# Antibody Fv variants against CorA

The target is the magnesium and cobalt transport protein CorA from Odoribacteraceae: MYEKNDKRRVYWLIDLYLAGKIDDKTFCDEFYYSYGLEMDGSTLTKLEREVFDVLDIVTGRFSFVEEEDPEIRKAFFDKKDLCYTIIEAKRSFEKQKNLMTDPYSY

Starting Fv (heavy chain H:, light chain L:, target residues unprefixed; each chain numbered sequentially): VH: EVQLQQSGAELVRPGASVKLSCTTSGFSLMLLESHWVKQRPEQGLEWIGRLDPLRGKTKYDPKFQGKATITVDTSSNTAYLHLSSLTSEDTAVYYCDGETLVDASHYWGPGTSVTVSS VL: DIVMTQSPSSLTVTTGEKVTMTCKSSQSLYDDEEGRNDLTWYQQKPGQSPKLLIYWGSLRDSGVPDRFTGSGSGTDFTLSISGVQAEDLAVYYCQNDYDEIVTFGAGTKLELK

In silico complex, binder last:
Amino acid sequence: MYEKNDKRRVYWLIDLYLAGKIDDKTFCDEFYYSYGLEMDGSTLTKLEREVFDVLDIVTGRFSFVEEEDPEIRKAFFDKKDLCYTIIEAKRSFEKQKNLMTDPYSY
Amino acid sequence: EVQLQQSGAELVRPGASVKLSCTTSGFSLMLLESHWVKQRPEQGLEWIGRLDPLRGKTKYDPKFQGKATITVDTSSNTAYLHLSSLTSEDTAVYYCDGETLVDASHYWGPGTSVTVSS
Amino acid sequence: DIVMTQSPSSLTVTTGEKVTMTCKSSQSLYDDEEGRNDLTWYQQKPGQSPKLLIYWGSLRDSGVPDRFTGSGSGTDFTLSISGVQAEDLAVYYCQNDYDEIVTFGAGTKLELK
């Protein structure tokens, strides 16, 4: 649906992952094709840049296989880390939405 | 449930060093920015510094440069505050505050009391 | 460093009253790009660690009663407590979360009776 340079594609990938419709590898690859390769950072809010930068690091260092060398394993993130980061990304955007509707905010 | 546990009270002599610990349970320290905060007896809060373990980035308030060093050991899910060349001015409670990198939630430890006795 | 000035230094009130305290920063904490103020309010009860109350100037943290209201923008911020309760006895701190170096105000001590 969305082109790879469209930031809405990242939101779509987050929703697909949390719904169980794509796996870890697919999320990491498709996120990279958008954020890592195609996306113009000037289209992003400061919050989006901060959140997507963490997602980029976590997806970029995600281990799809068990690594036996402890020093190499320390350099990678596991499924718990990936899942947690994606959940927190969703929550972070929800908090920003709540701010924009808060009557006490100037 | 995310919880931060801090090491026990310290009684130390002037000129010594101390290393305080802050262990996180229920959350990965790699995704948690560690802040340290000083509170002298009946005084306000003073921010010492932060460490972002994901980006390897630290920042200290200038008045704690050379006094304080923040480190992490991700294998034990523990952050550390090292204080050197202790004086009576360093007598305080030291809190760790864990800020999640993505959601910016804050989790405070219970504090560690340091007493520098002459 | 951004200087955070809180007033008053202390308040004495009776249960059920409304209290208001202020925090003024030496420079604006407003992030035009995100539409938010990087101002945090903390509550510290006697013998306890600080607890986050309000983030981004106006949003309550999870589990914070709605009698706590944060407002203001830029350099001038207010924390209000409608219908103060006994458990609200604490020192309240504002914190700049805008700059690389974090700073706290000196605190406002809330006392009952």

All structures and binding effects here are predictions, not measurements, and may be mistaken.

## H:T100Y, L:D31E and L:E34Q

H:T100 grazes E88, L:D31 forms a salt bridge with K46, and L:E34 packs against K46 and L47 and hydrogen-bonds to their backbone. Modeled together, the three mutations appear to impair binding severely. H:Y100 packs against E88, but L:E31 loses the salt bridge and L:Q34 the backbone bonds to K46 and L47. Removing these anchors may contribute.

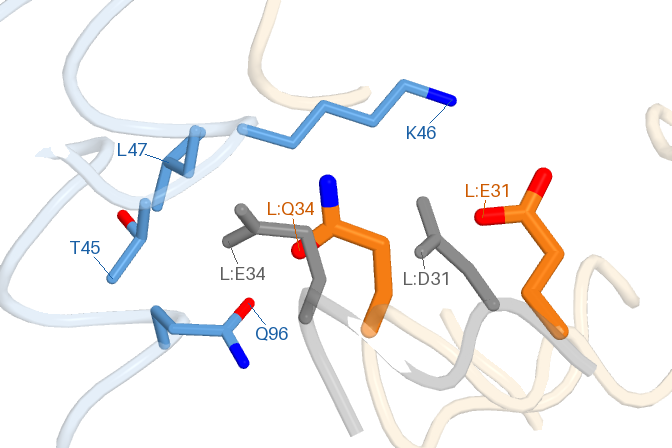
L:E34Q and L:D31E beside T45, K46, L47 and Q96, with old side chains gray, new ones orange and target residues blue. Dashes in these pictures mark polar contacts in a single prediction; only those that persist from model to model count as bonds in the text.

## H:L54W and H:T100N

H:L54 rests against V54, I57 and F77, while H:T100 lies at the edge of E88. Once both mutations are introduced, the predicted interaction weakens sharply. The variant cannot be placed reliably on the target, so its contacts are unknown. Tryptophan may be too bulky, but either mutation could be responsible.

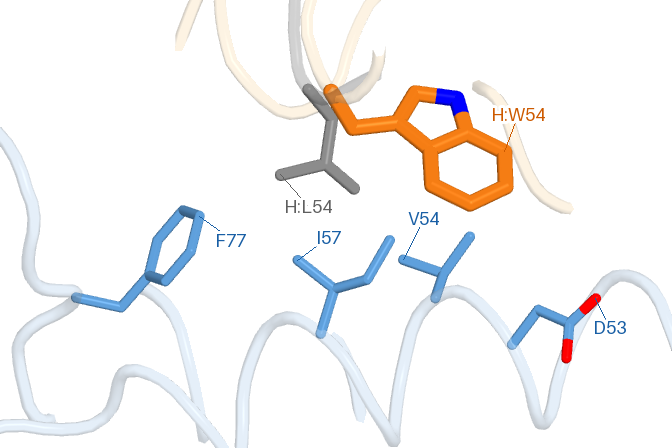
H:L54W, overlaid on the baseline pose, with D53, V54, I57 and F77.

## H:F27Y and H:L31N

H:F27 packs against Y84 and E88, and H:L31 against F77 and D81. With this pair, predicted binding falls far below the baseline. H:Y27 keeps its packing and adds a hydrogen bond to E88, while H:N31 trades its packing for one to T85. The polar gains probably cannot repay the lost hydrophobic contact with F77.

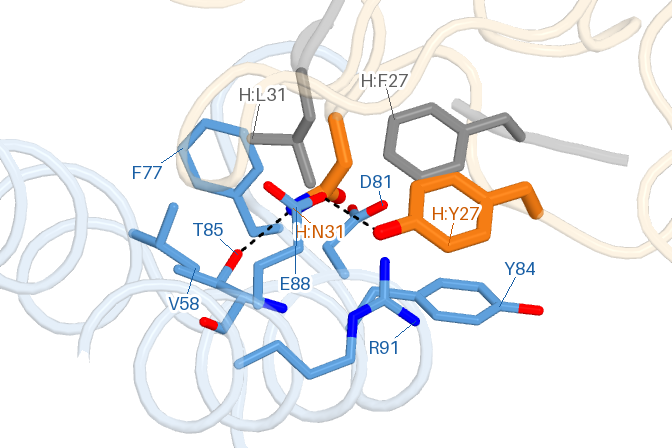
H:L31N and H:F27Y near F77, D81, Y84, T85 and E88.

## H:L101D

H:L101 only brushes V54. When aspartate is modeled here, the complex is destabilized. It brushes V54 too, so the contacts explain little. A charge beside a hydrophobic surface may be costly, or leucine may help shape the CDR-H3 loop.

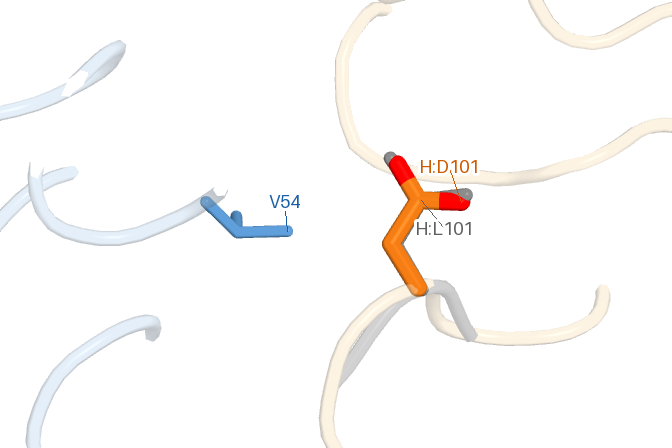
H:L101D beside V54.

## H:L54V

H:L54 spans V54, I57 and F77. Valine yields a binder predicted to grip less firmly than the baseline. It retains only a faint contact with I57, suggesting that this hydrophobic patch needs leucine's reach.

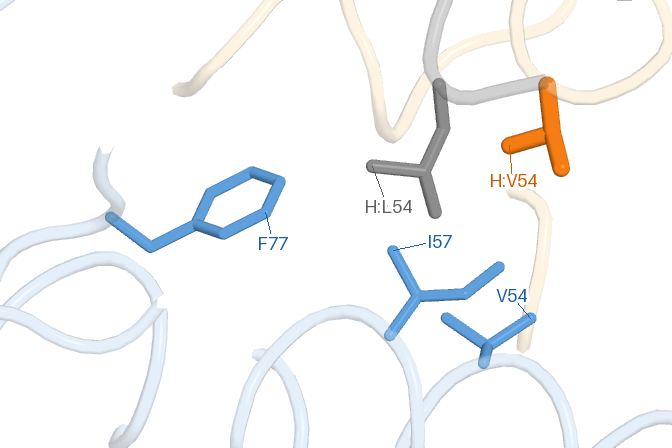
H:L54V with V54, I57 and F77.

## H:V102L and L:L59R

H:V102 sits among V51, V54, E88 and A89, and L:L59 touches L99 and D102. If both mutations are introduced, binding is expected to improve, and this variant becomes the baseline. H:L102 keeps the same partners, L:R59 still packs against L99, and H:T100 gains a hydrogen bond to E88. Leucine may fill the space between the target's helices better, though neither mutation is tested alone.

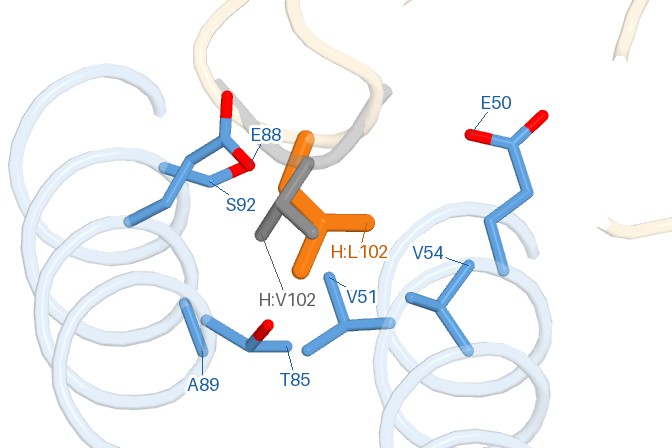
H:V102L among V51, V54, E88, A89 and S92.

## H:F27Y, H:R55W and H:L101G

H:F27 packs against Y84. H:R55 skims E50, D53 and V54, and H:L101 skims V54 and E88. Modeling the three mutations suggests much poorer binding. H:Y27 hydrogen-bonds to E88 and H:W55 packs against D53 and I57, but the H:L54–F77, H:T100–E88 and H:D103–K95 interactions are lost. Glycine may loosen CDR-H3, which would fit a structural role for H:L101.

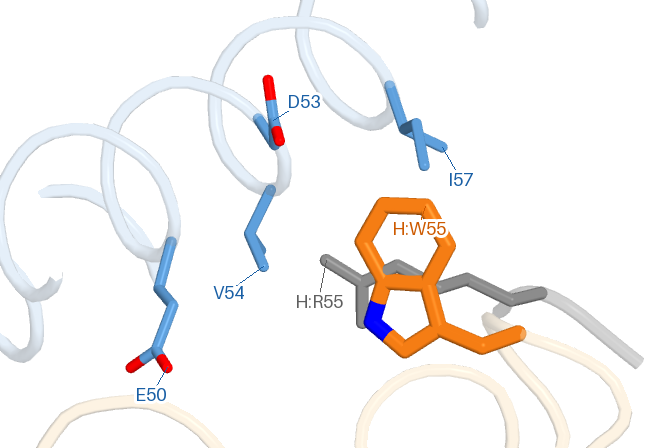
H:R55W with E50, D53, V54 and I57.

## H:T100S

H:T100 packs against E88 and hydrogen-bonds to it. With serine in place, the computed interaction weakens greatly. H:S100 hardly reaches E88, and H:L31 loses F77 and D81. Serine keeps the hydroxyl, so threonine's methyl group may be what holds it and the surrounding loop in position.

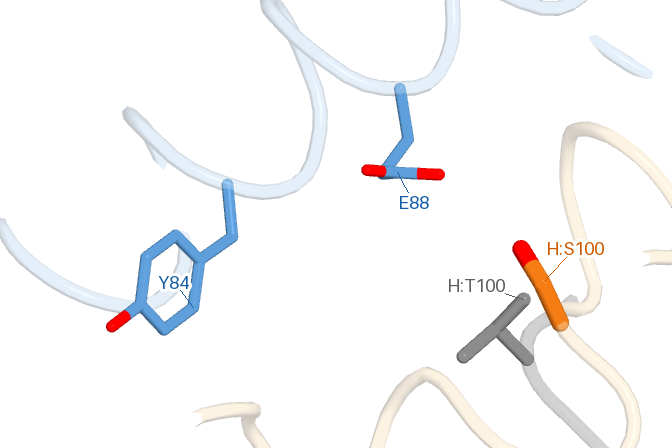
H:T100S near Y84 and E88.

## H:D103P and L:E34Y

H:D103 packs against E88 and R91 and holds K95 through a salt bridge and a backbone hydrogen bond. L:E34 grips K46 and L47. With these mutations, predicted binding deteriorates relative to the baseline. L:Y34 gives up the backbone bonds to K46 and L47 but keeps the packing and hydrogen-bonds to E50. H:P103 loses both polar links to K95, and the H:T100–E88 bond disappears. Proline, which is rigid and lacks a backbone NH, is the likelier cause.

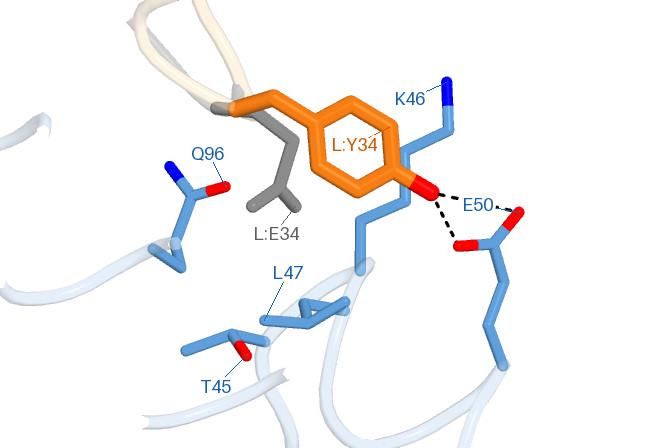
L:E34Y with K46, L47, E50 and Q96.

## H:S105D, L:E33D and L:E34Y

H:S105 has no lasting target contact, L:E33 packs against K46 and pairs with R49, and L:E34 still holds K46 and L47. When all three mutations are modeled, the complex is stabilized, making this the new baseline. L:D33 takes over the K46 salt bridge from L:D31, and L:Y34 again reaches E50. These CDR-L1 contacts may outweigh the repulsion between H:D105 and E88, but the individual contributions are unresolved.

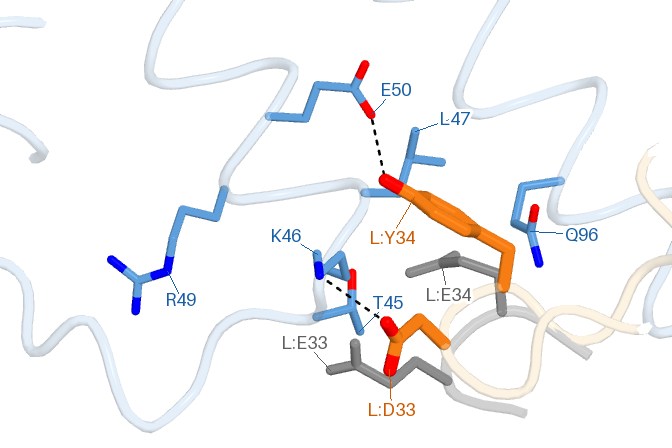
L:E34Y and L:E33D with K46, L47, R49, E50 and Q96.

## H:L54Q, H:D103R and L:Y55W

H:L54 covers V54, I57 and F77, H:D103 contacts E88, R91 and K95, and L:Y55 leans on K95. The mutations yield a binder with a weaker predicted grip. The pose shifts: H:Q54 keeps only I57, H:R103 makes no stable contact, and L:W55 stays on K95. Lost hydrophobic packing and repulsion of the arginine by R91 and K95 are both plausible causes.

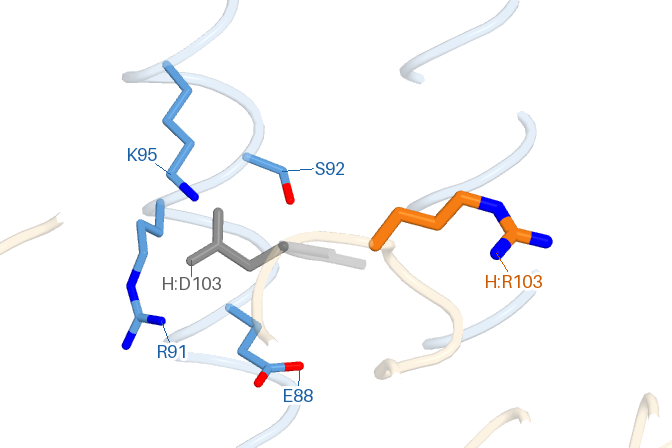
H:D103R with E88, R91, S92 and K95.

## H:D103L

H:D103 forms a salt bridge with K95 but also lies against the acidic E88. If leucine replaces it, binding is predicted to improve, and the mutation joins the baseline. H:L103 packs against E88, R91 and S92, and its backbone hydrogen-bonds to both E88 and K95. Nonpolar packing, backbone bonding and relief from repulsion by E88 apparently outweigh the salt bridge.

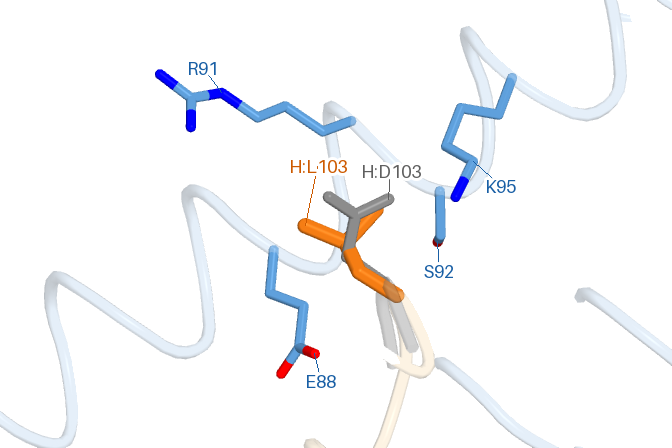
H:D103L with E88, R91, S92 and K95.

## H:K57T and H:L103P

H:K57 stays clear of the target, whereas H:L103 makes backbone bonds to E88 and K95. In the model, this pair appears to impair binding heavily. H:T57 also stays clear. H:P103 touches E88 and K95 but makes neither bond, and H:T100 and H:L102 lose their bonds to E88. Proline probably disrupts the loop's hydrogen-bond network.

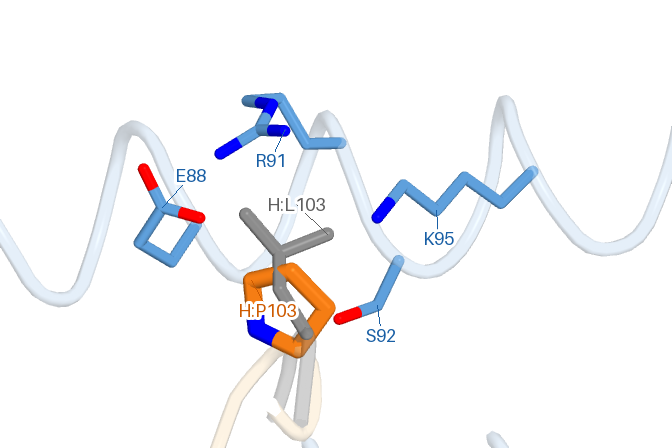
H:L103P with E88, R91, S92 and K95.

## H:M30E and H:L103P

H:M30 packs against F77, and H:L103 against E88, R91 and S92. Once these mutations are made, the predicted interaction is far weaker. H:E30 keeps F77 and adds a salt bridge to R61, yet the same CDR-H3 hydrogen bonds vanish. The repeated pattern points to proline, although it is never tested alone.

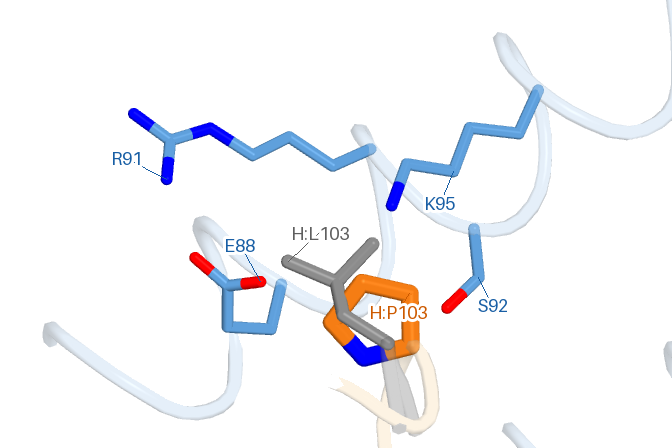
H:L103P shown with E88, R91, S92 and K95.

## H:T100S with H:L103 in place

H:T100 still hydrogen-bonds to E88 in this baseline. With serine, computed binding drops steeply. H:S100 only grazes E88, H:L103 loses its backbone bond to that residue, and H:L31 leaves F77. Threonine again seems to position more than its own side chain.

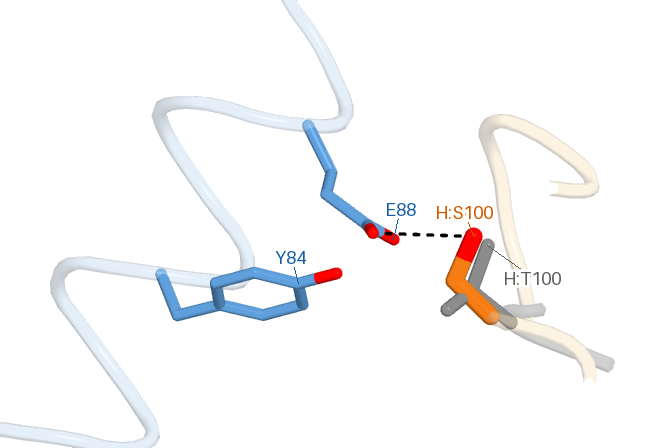
H:T100S beside Y84 and E88.

## Final design

The best design carries H:V102L, H:D103L, H:S105D, L:E33D, L:E34Y and L:L59R. It is predicted to bind far better than the starting Fv, with a confidently modeled interface.

Final sequence: VH: EVQLQQSGAELVRPGASVKLSCTTSGFSLMLLESHWVKQRPEQGLEWIGRLDPLRGKTKYDPKFQGKATITVDTSSNTAYLHLSSLTSEDTAVYYCDGETLLLADHYWGPGTSVTVSS VL: DIVMTQSPSSLTVTTGEKVTMTCKSSQSLYDDDYGRNDLTWYQQKPGQSPKLLIYWGSRRDSGVPDRFTGSGSGTDFTLSISGVQAEDLAVYYCQNDYDEIVTFGAGTKLELK

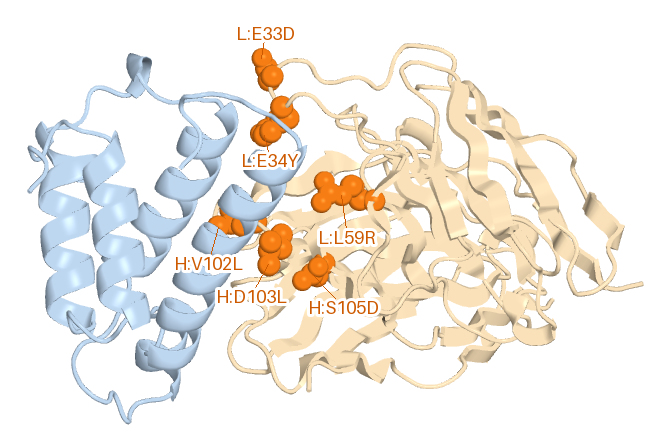
The final complex, with the target pale blue, the binder pale orange and the mutated side chains as orange spheres.

## What the predictions favor

The predictions favor a CDR-H3 that combines hydrophobic packing with hydrogen bonds around E88. That means threonine at H:100, leucine at H:102 against V51, V54 and A89, and leucine at H:103 with its backbone free to bond to E88 and K95. H:L101 is worth keeping despite its sparse contacts.

The surface formed by V54, I57, F77 and Y84 suits hydrophobic side chains: H:L54, H:L31, H:M30 and H:F27. On the light chain, the favored combination is an acid for K46 (L:D33) and a tyrosine that covers K46 and L47 while bonding to E50 (L:Y34). The aromatics L:Y55 and L:W56 lie against K95, with L:W56 also reaching L99.

The models argue against shortening H:L54, trimming H:T100 to serine and placing aspartate at H:101. From combined mutations only, they also disfavor proline or arginine at H:103 and polar replacements for H:L31 or H:L54. An added hydrogen bond or salt bridge is no guarantee of better predicted binding when core packing or backbone bonds are lost with it.